# Tuning a minibinder against a universal stress protein

The target is a universal stress protein from Lactobacillaceae.

Target sequence: MQVYENILAPVDGSKATEAVLDTAIQVAKRNETRLDILNVLEINQFADGYGGAVSGDVIYKMVDDIESQLREYQKKAQDAGVKDVEIHVRFGNPKTVISNEFPRDHKNGLIVIGTTGMNAVERLVVGSVTSYVTRSAVSDVLIVK

Starting binder: MERFFEEMKRRIEKVDDSEEAQKLMLELLREAHKRGGKLTRDQRRRFAALIREIFRVIERLSA

Here is the predicted structure of the unmutated complex.
């Protein structure tokens, strides 16, 4: 296995999150490196709502809830033996944030990402974010089912 | 509050780094929450305008 620096684990709270996190933890432990746990908040479809329906307080509460969930994941990773675990929230398009923007600034050598498949029949279908990241990232990508 | 809005607008107009733009968004959201129900209608509109502006900046800086 290659030695990787700075493992990136994008998570979205779906049922795939647990498998992604478990794998990312084991890779980070084996490589004795930082684990970055990332959630990307897609708020572009609420762009007009910032001036009307969606207030800054609502967006703040969404971020606070996400950060609380990420802290639970952080604790799990720390309890499992990863010494350097950081959590992150970013706004934007998950495709470009995960494949380029975040790793550029955080020097992630490996991205651990899940398939976003649905039921068993459709598990062979790779989600659009995972497909884009696999093709576009300069980092190596480990896909977890 | 006027100094805060002026400084934030200046920072948003000048930001050219994605990480800094993300930090500005979080800073803006925290300040809006901190003041919560104490904001006037005008101040809420000004926060909303700054949030829209920084969101556009984040999108523009997106690779």
């Amino acid at each position: 296995m290659q030695v990787y620096e700075n493992i990136l684990a994008p998570v979205d709270g779906s049922k795939a999150t647990e498998a992604v996190l478990d794998t990312a933890i084991q890779v980070a432990k084996r490589n004795e490196t930082r684990l970055d746990i990332l959630n990307v908040l897609e708020i572009n479809q609420f762009a007009d709502g910032y001036g009307g329906a969606v207030s800054g307080d609502v967006i703040y509460k969404m971020v606070d809830d996400i950060e609380s969930q990420l802290r639970e994941y952080q604790k799990k990773a720390q309890d499992a033996g990863v010494k350097d675990v950081e959590i992150h929230v970013r706004f934007g398009n998950p495709k470009t944030v995960i494949s380029n923007e975040f790793p550029r600034d955080h020097k992630n050598g490996l991205i651990v990402i899940g398939t976003t498949g649905m039921n068993a029949v459709e598990r062979l279908v790779v989600g659009s974010v995972t497909s884009y990241v696999t093709r576009s990232a300069v980092s190596d990508v480990l896909i977890v089912k | 509050m006027e100094r805060f809005f002026e400084e934030m607008k200046r920072r948003i107009e000048k930001v050219d780094d994605s990480e800094e733009a993300q930090k500005l968004m979080l800073e803006l959201l925290r300040e809006a929450h901190k003041r919560g129900g104490k904001l006037t209608r005008d101040q809420r509109r000004r926060f909303a305008a700054l949030i829209r502006e920084i969101f556009r900046v984040i999108e523009r800086l997106s690779a």

Every structure and binding outcome here is a computer prediction, not a measurement.

## 1. Candidate E19N + F55W

Problem: Tell me if E19N with F55W compromises predicted binding.

Solution: No, binding is predicted to stay about the same. On the binder's second helix, Glu19 forms a salt bridge with target Arg90, which Asn19 replaces with a hydrogen bond. On the third helix, Phe55 rests against target Ile43, while the larger Trp55 also reaches Glu42, Ala47, Phe91 and Gly92. There seems to be room for a bigger ring, but the pair brings no net gain, so the starting design stays.

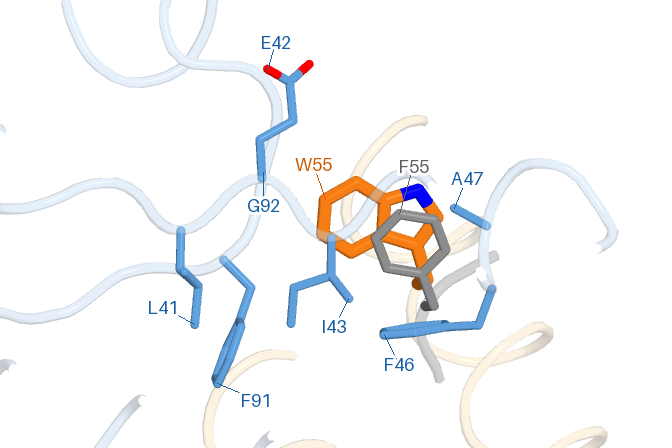
F55W near target Ile43, Ala47 and Phe91, with the old side chain in gray, the new one in orange and target residues in blue. Only one of the repeated predictions is pictured each time, with dashes for its possible hydrogen bonds; some don't hold up in repeat predictions, and the text doesn't count them.

## 2. Candidate L26V + R52M

Problem: Should I expect L26V with R52M to boost binding?

Solution: No, expect a decline. Binder Leu26 only grazes target Val63 and Phe91, and binder Arg52 only grazes Ala47 and Gly51. Neither replacement keeps a lasting contact, and binder Arg30 comes away from target Tyr60. Such light contacts may add up, though they say little about which change is responsible. Both are dropped.

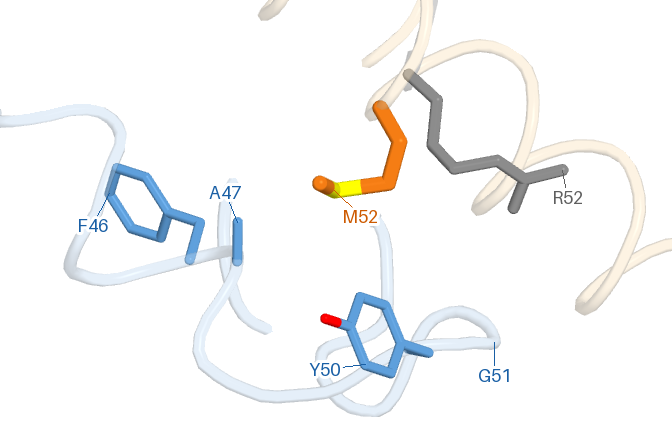
R52M beside target Phe46, Ala47, Tyr50 and Gly51.

## 3. Candidate S18T + Q22N

Problem: Is the S18T + Q22N variant predicted to bind the target more strongly?

Solution: Yes, it appears to bind more strongly. Binder Ser18 hardly reaches target Glu101, whereas Thr18 hydrogen-bonds to it and nestles against it. Threonine keeps the hydroxyl and adds a methyl group, which may steady that contact. Binder Asn22, though shorter than glutamine, still lies against target Arg90 and bonds to the Phe91 backbone. The credit belongs to the pair, and this becomes the best design so far.

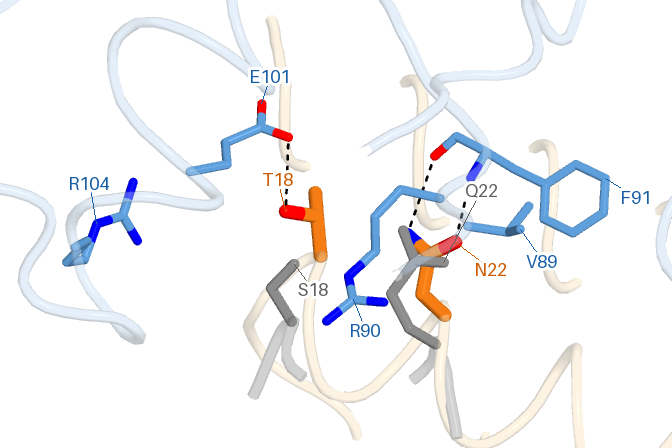
Q22N and S18T with target Arg90, Phe91, Glu101 and Arg104.

## 4. Candidate A48P + I58T

Problem: Rate A48P with I58T as positive, negative, or null for predicted affinity.

Solution: Strongly negative, most likely. Binder Ile58 sits against target Ile43 and Phe91, but the smaller, more polar Thr58 keeps only Ile43. Neither alanine nor proline at binder position 48 holds a target contact, yet proline lacks a backbone NH and could disrupt the third helix. Either effect might account for the drop, and neither change is kept.

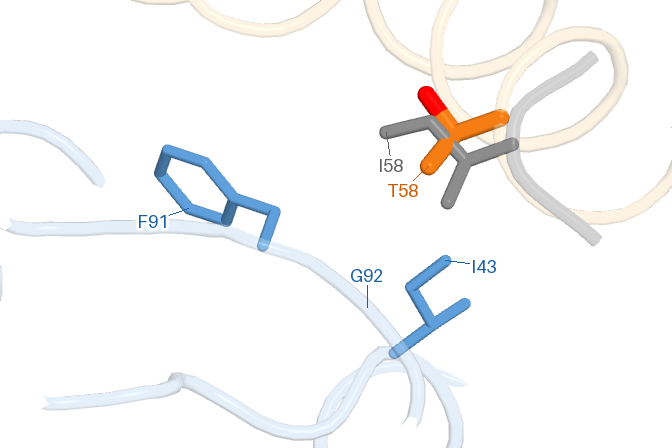
I58T next to target Ile43, Phe91 and Gly92.

## 5. Candidate E19V + F55H

Problem: Tell me if E19V with F55H compromises predicted binding.

Solution: Yes, predicted binding is badly compromised. In the best design so far, binder Phe55 fills a hydrophobic patch made of target Ile43, Phe46, Ile59 and Phe91. The smaller, polar His55 touches just Ile43 and Asn44. Binder Val19 also gives up the salt bridge to target Arg90. Lost hydrophobic burial is a plausible cause, though valine may contribute. The candidate is discarded.

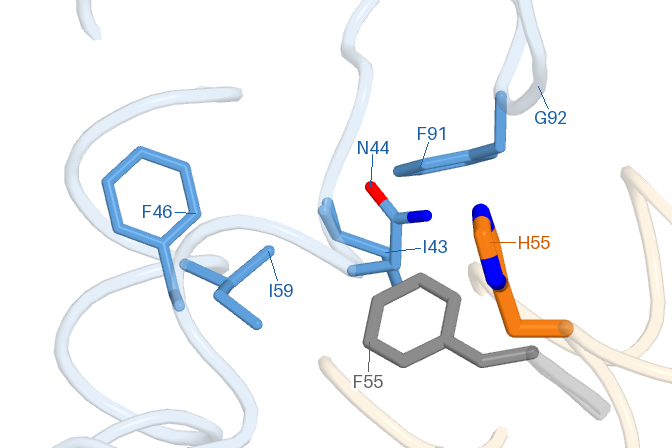
F55H among target Ile43, Asn44, Phe46, Ile59 and Phe91.

## 6. Candidate E19K

Problem: Should I expect E19K to boost binding?

Solution: No, expect little change. Binder Glu19 pairs with target Arg90 but also sits close to the like-charged Asp105. Lys19 loses the salt bridge and keeps contact with Asp105. With opposite charges nearby, reversing the binder's charge may simply trade one attraction and repulsion for another. Glu19 stays.

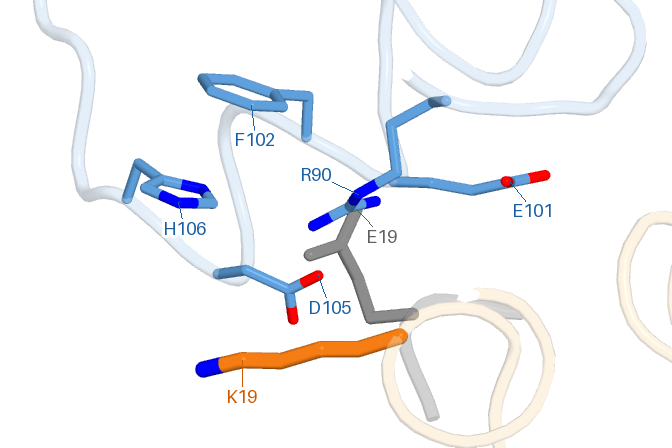
E19K near target Arg90, Phe102 and Asp105.

## 7. Candidate F55L + E59Q

Problem: Is the F55L + E59Q variant predicted to bind the target more strongly?

Solution: No, it appears to bind more weakly. Binder Leu55 still meets target Ile43, Phe46 and Phe91 but falls short of Ile59. Binder Gln59 leans on Ile43 just as glutamate does. Elsewhere, hydrogen bonds to target Asp57 and Glu101 disappear, although binder Arg44 gains a salt bridge with Asp57. Leucine may fill the patch less well than a broad ring. Both changes are left behind.

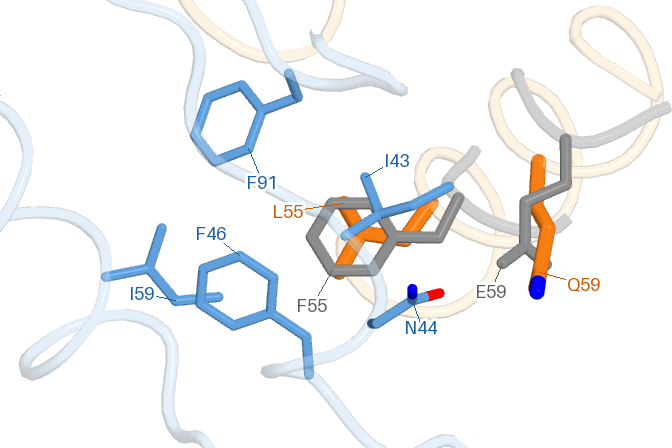
F55L and E59Q with target Ile43, Phe46, Ile59 and Phe91.

## 8. Candidate A48N + R52Q

Problem: Rate A48N with R52Q as positive, negative, or null for predicted affinity.

Solution: Positive, most likely. Binder Ala48 has no stable contact, while Asn48 hydrogen-bonds to the backbone of target Gly56. Binder Arg52 brushes target Gly52, and Gln52 brushes Phe46 and Val54 instead. Binder Arg44 gains a salt bridge with target Asp57 as binder His33 loses its hydrogen bond there. Neutral amides plausibly suit the accessible backbone in and around this glycine-rich target loop. Both changes enter the best design so far.

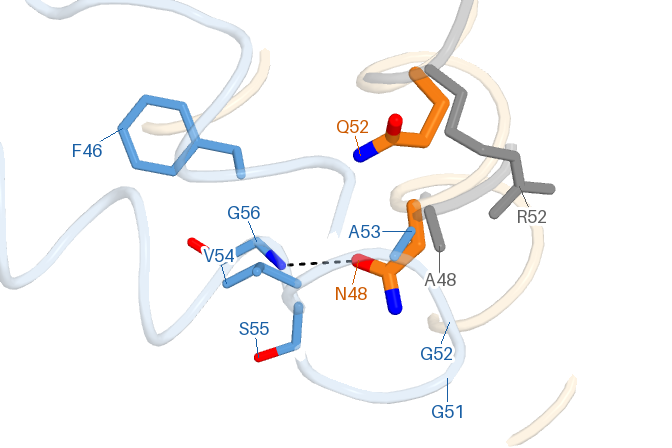
R52Q and A48N beside target Phe46, Gly52, Val54 and Gly56.

## 9. Candidate R35A + S62E

Problem: Tell me if R35A with S62E compromises predicted binding.

Solution: No, predicted binding is intact and about level. Binder position 35 has no lasting target contact either way. Binder Ser62 hydrogen-bonds to target Glu101, whereas Glu62 reaches Gly92 and bonds to the Asn93 backbone. It also brings its negative charge close to Glu101, which may cancel the benefit. Neither change is adopted.

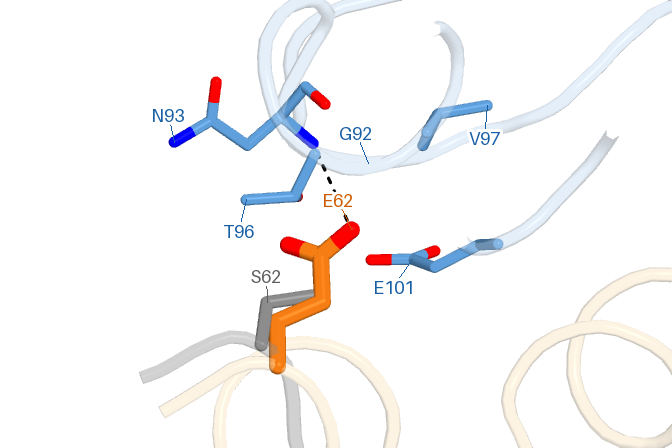
S62E near target Gly92, Asn93 and Glu101.

## 10. Candidate A32M

Problem: Should I expect A32M to boost binding?

Solution: Yes, a boost is likely. Ala32, on the binder's second helix, makes no consistent contact, but Met32 extends to target Gly56. Glycine has no side chain, so a longer nonpolar residue can settle directly against the target's helix backbone and probably fills a gap. This change alone gives a new best design so far.

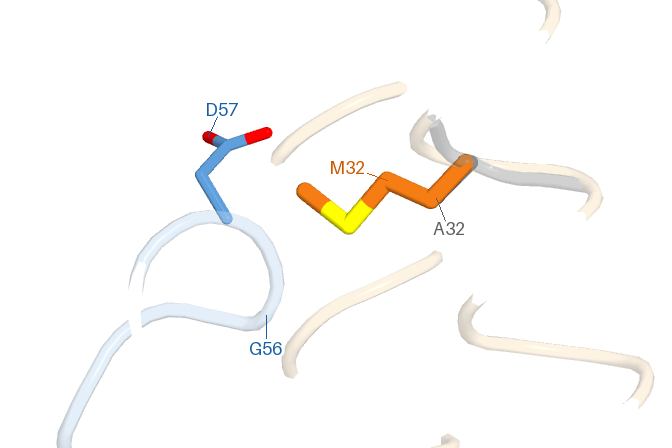
A32M facing target Gly56 and Asp57.

## 11. Candidate M32L

Problem: Is the M32L variant predicted to bind the target more strongly?

Solution: No, it appears comparable. Binder Leu32 covers target Gly56 as methionine does, and also touches Asp57. Nonpolar bulk over the glycine seems to matter more than its exact shape. Met32 remains.

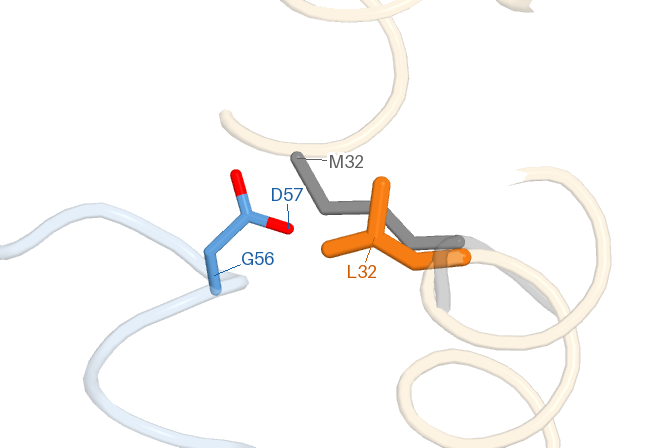
M32L facing target Gly56 and Asp57.

## 12. Candidate L29N

Problem: Rate L29N as positive, negative, or null for predicted affinity.

Solution: Negative, most likely. Binder Leu29 fits against target Gly56, Ile59 and Phe91. Asn29 hydrogen-bonds to the backbone of Gly56 and Tyr60 and rests on Tyr60, but leaves Ile59 and Phe91. The new bonds apparently cannot repay the loss of leucine's hydrophobic fit, so Leu29 is retained.

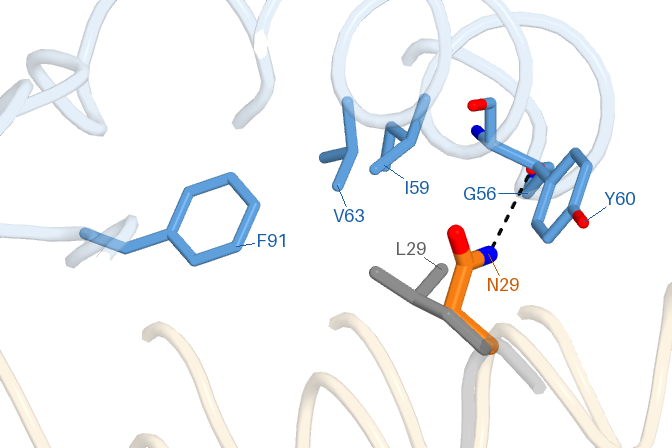
L29N among target Gly56, Ile59, Tyr60 and Phe91.

## 13. Candidate E13D + E19K

Problem: Tell me if E13D with E19K compromises predicted binding.

Solution: No, predicted binding holds about steady. Position 13, on the binder's first helix, has no regular target contact with either acid. Binder Lys19 loses glutamate's salt bridge and its contact with target Phe102, yet still lies against Arg90 and Asp105 and removes a like-charge pairing with the latter. As in candidate 6, the effects seem to balance. The best design so far is unchanged.

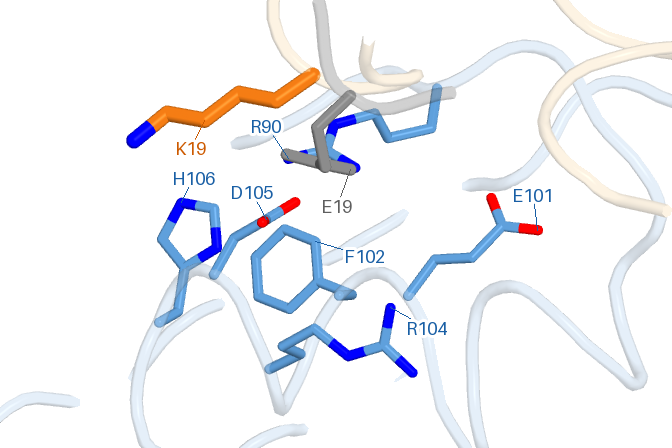
E19K with target Arg90, Phe102, Arg104 and Asp105.

## 14. Candidate F55L + S62Q

Problem: Should I expect F55L with S62Q to boost binding?

Solution: No, expect a decline. Binder Gln62 preserves serine's hydrogen bond to target Glu101 and adds another to the Asn93 backbone. But binder Leu55 retains only Ile43 from the hydrophobic patch, and binder Leu29 slips off target Phe91. Since candidate 7 also carries F55L and also declines, the missing ring is the likelier cause. The pair is set aside.

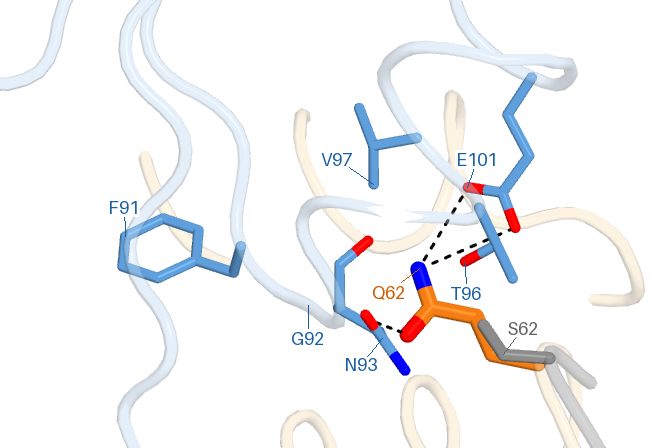
S62Q near target Gly92, Asn93 and Glu101.

## 15. Candidate R44Q + F55Q

Problem: Is the R44Q + F55Q variant predicted to bind the target more strongly?

Solution: No, it appears to bind far more weakly. Binder Gln44 cannot replace arginine's salt bridge with target Asp57 and holds no contact. Binder Gln55 keeps Ile43 but abandons Phe46, Ile59 and Phe91. The result echoes candidate 5 and suggests that polar side chains suit this patch poorly, though the lost salt bridge may share the blame. Neither change is carried forward.

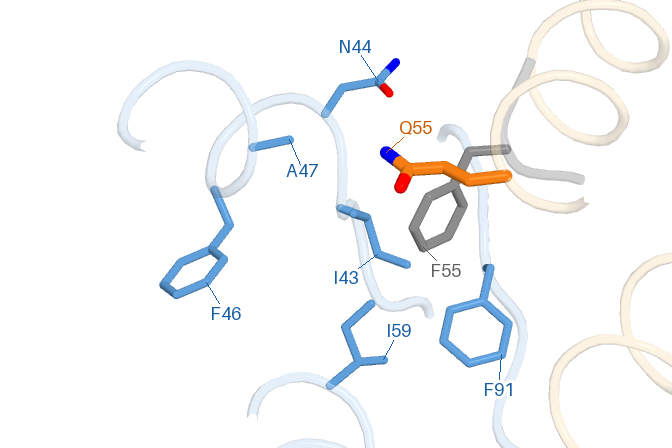
F55Q among target Ile43, Phe46, Ile59 and Phe91.

## 16. Candidate L29M

Problem: Rate L29M as positive, negative, or null for predicted affinity.

Solution: Negative, most likely. Binder Met29 keeps target Ile59 and Phe91 and adds Tyr60 and Val63, but loses leucine's contact with Gly56. A wider reach does not help here. Taken with L29N, this suggests that the site favors leucine's compact, branched shape as well as its hydrophobicity. Leu29 stays.

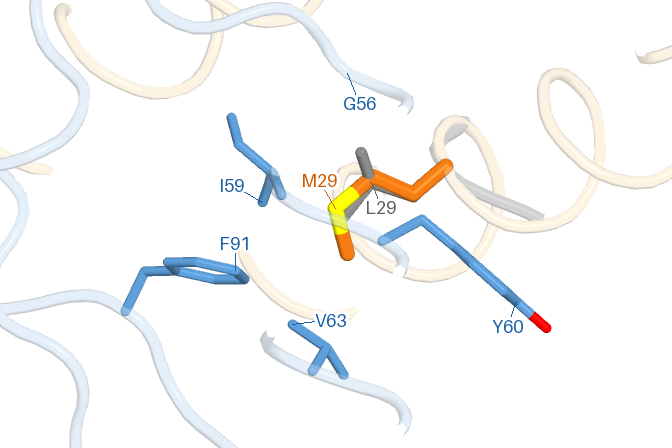
L29M among target Gly56, Ile59, Tyr60, Val63 and Phe91.

## 17. Candidate E19I + N48T

Problem: Tell me if E19I with N48T compromises predicted binding.

Solution: Yes, predicted binding falls sharply. Binder Ile19 loses target Arg90 and Phe102, keeping only Asp105. Binder Thr48 skims target Ala53 through Gly56 without asparagine's backbone hydrogen bond. Lysine shows that the salt bridge at position 19 is dispensable, so the trouble may be a branched, nonpolar residue among charges, the missing bond at position 48, or both. The candidate is dropped.

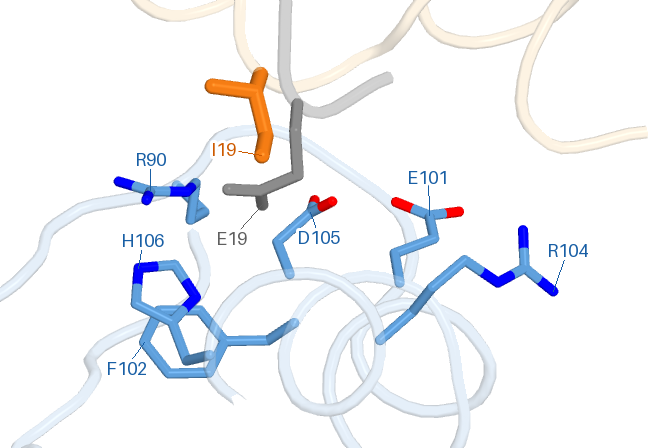
E19I near target Arg90, Phe102 and Asp105.

## The final design

The best design overall is candidate 10, which carries S18T, Q22N, A32M, A48N and R52Q. It is predicted to bind far better than the starting design, and its interface is modelled with confidence.

Final binder: MERFFEEMKRRIEKVDDTEEANKLMLELLREMHKRGGKLTRDQRRRFNALIQEIFRVIERLSA

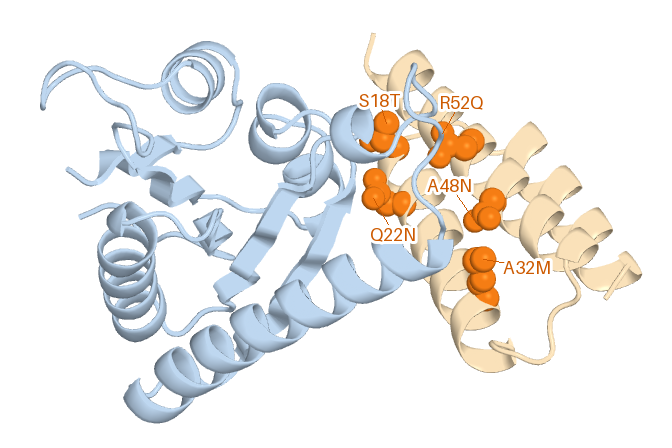
The whole final complex, with the target in pale blue, the binder in pale orange and the side chains that differ from the start as orange spheres.

## What this target wants

The predictions favor a hydrophobic center, with binder Met25, Leu29, Phe55 and Ile58 gathered around target Phe91 and the neighboring Ile43, Phe46 and Ile59. Position 29 does best with leucine. Position 55 appears to need a large aromatic ring, either phenylalanine or tryptophan, although it is never changed alone. At position 32, methionine or leucine serves to cover target Gly56.

Around that center, the predictions favor polar partners. Binder Thr18 and Ser62 hydrogen-bond to target Glu101, and binder Arg44 pairs with Asp57. The binder's amides find target backbone: Asn22 at Phe91, Asn48 at Gly56 and, in the final model, Gln52 at Phe46 and Asp48. Binder position 19 appears to accept a polar side chain of either charge or none.

The predictions argue against asparagine or methionine at binder position 29. They also disfavor leucine, histidine or glutamine at 55, valine or isoleucine at 19, proline or threonine at 48, threonine at 58 and glutamine at 44, though each of these comes paired with another change. Extra contacts alone do not promise better predicted binding, especially when they cost the fit at the hydrophobic center.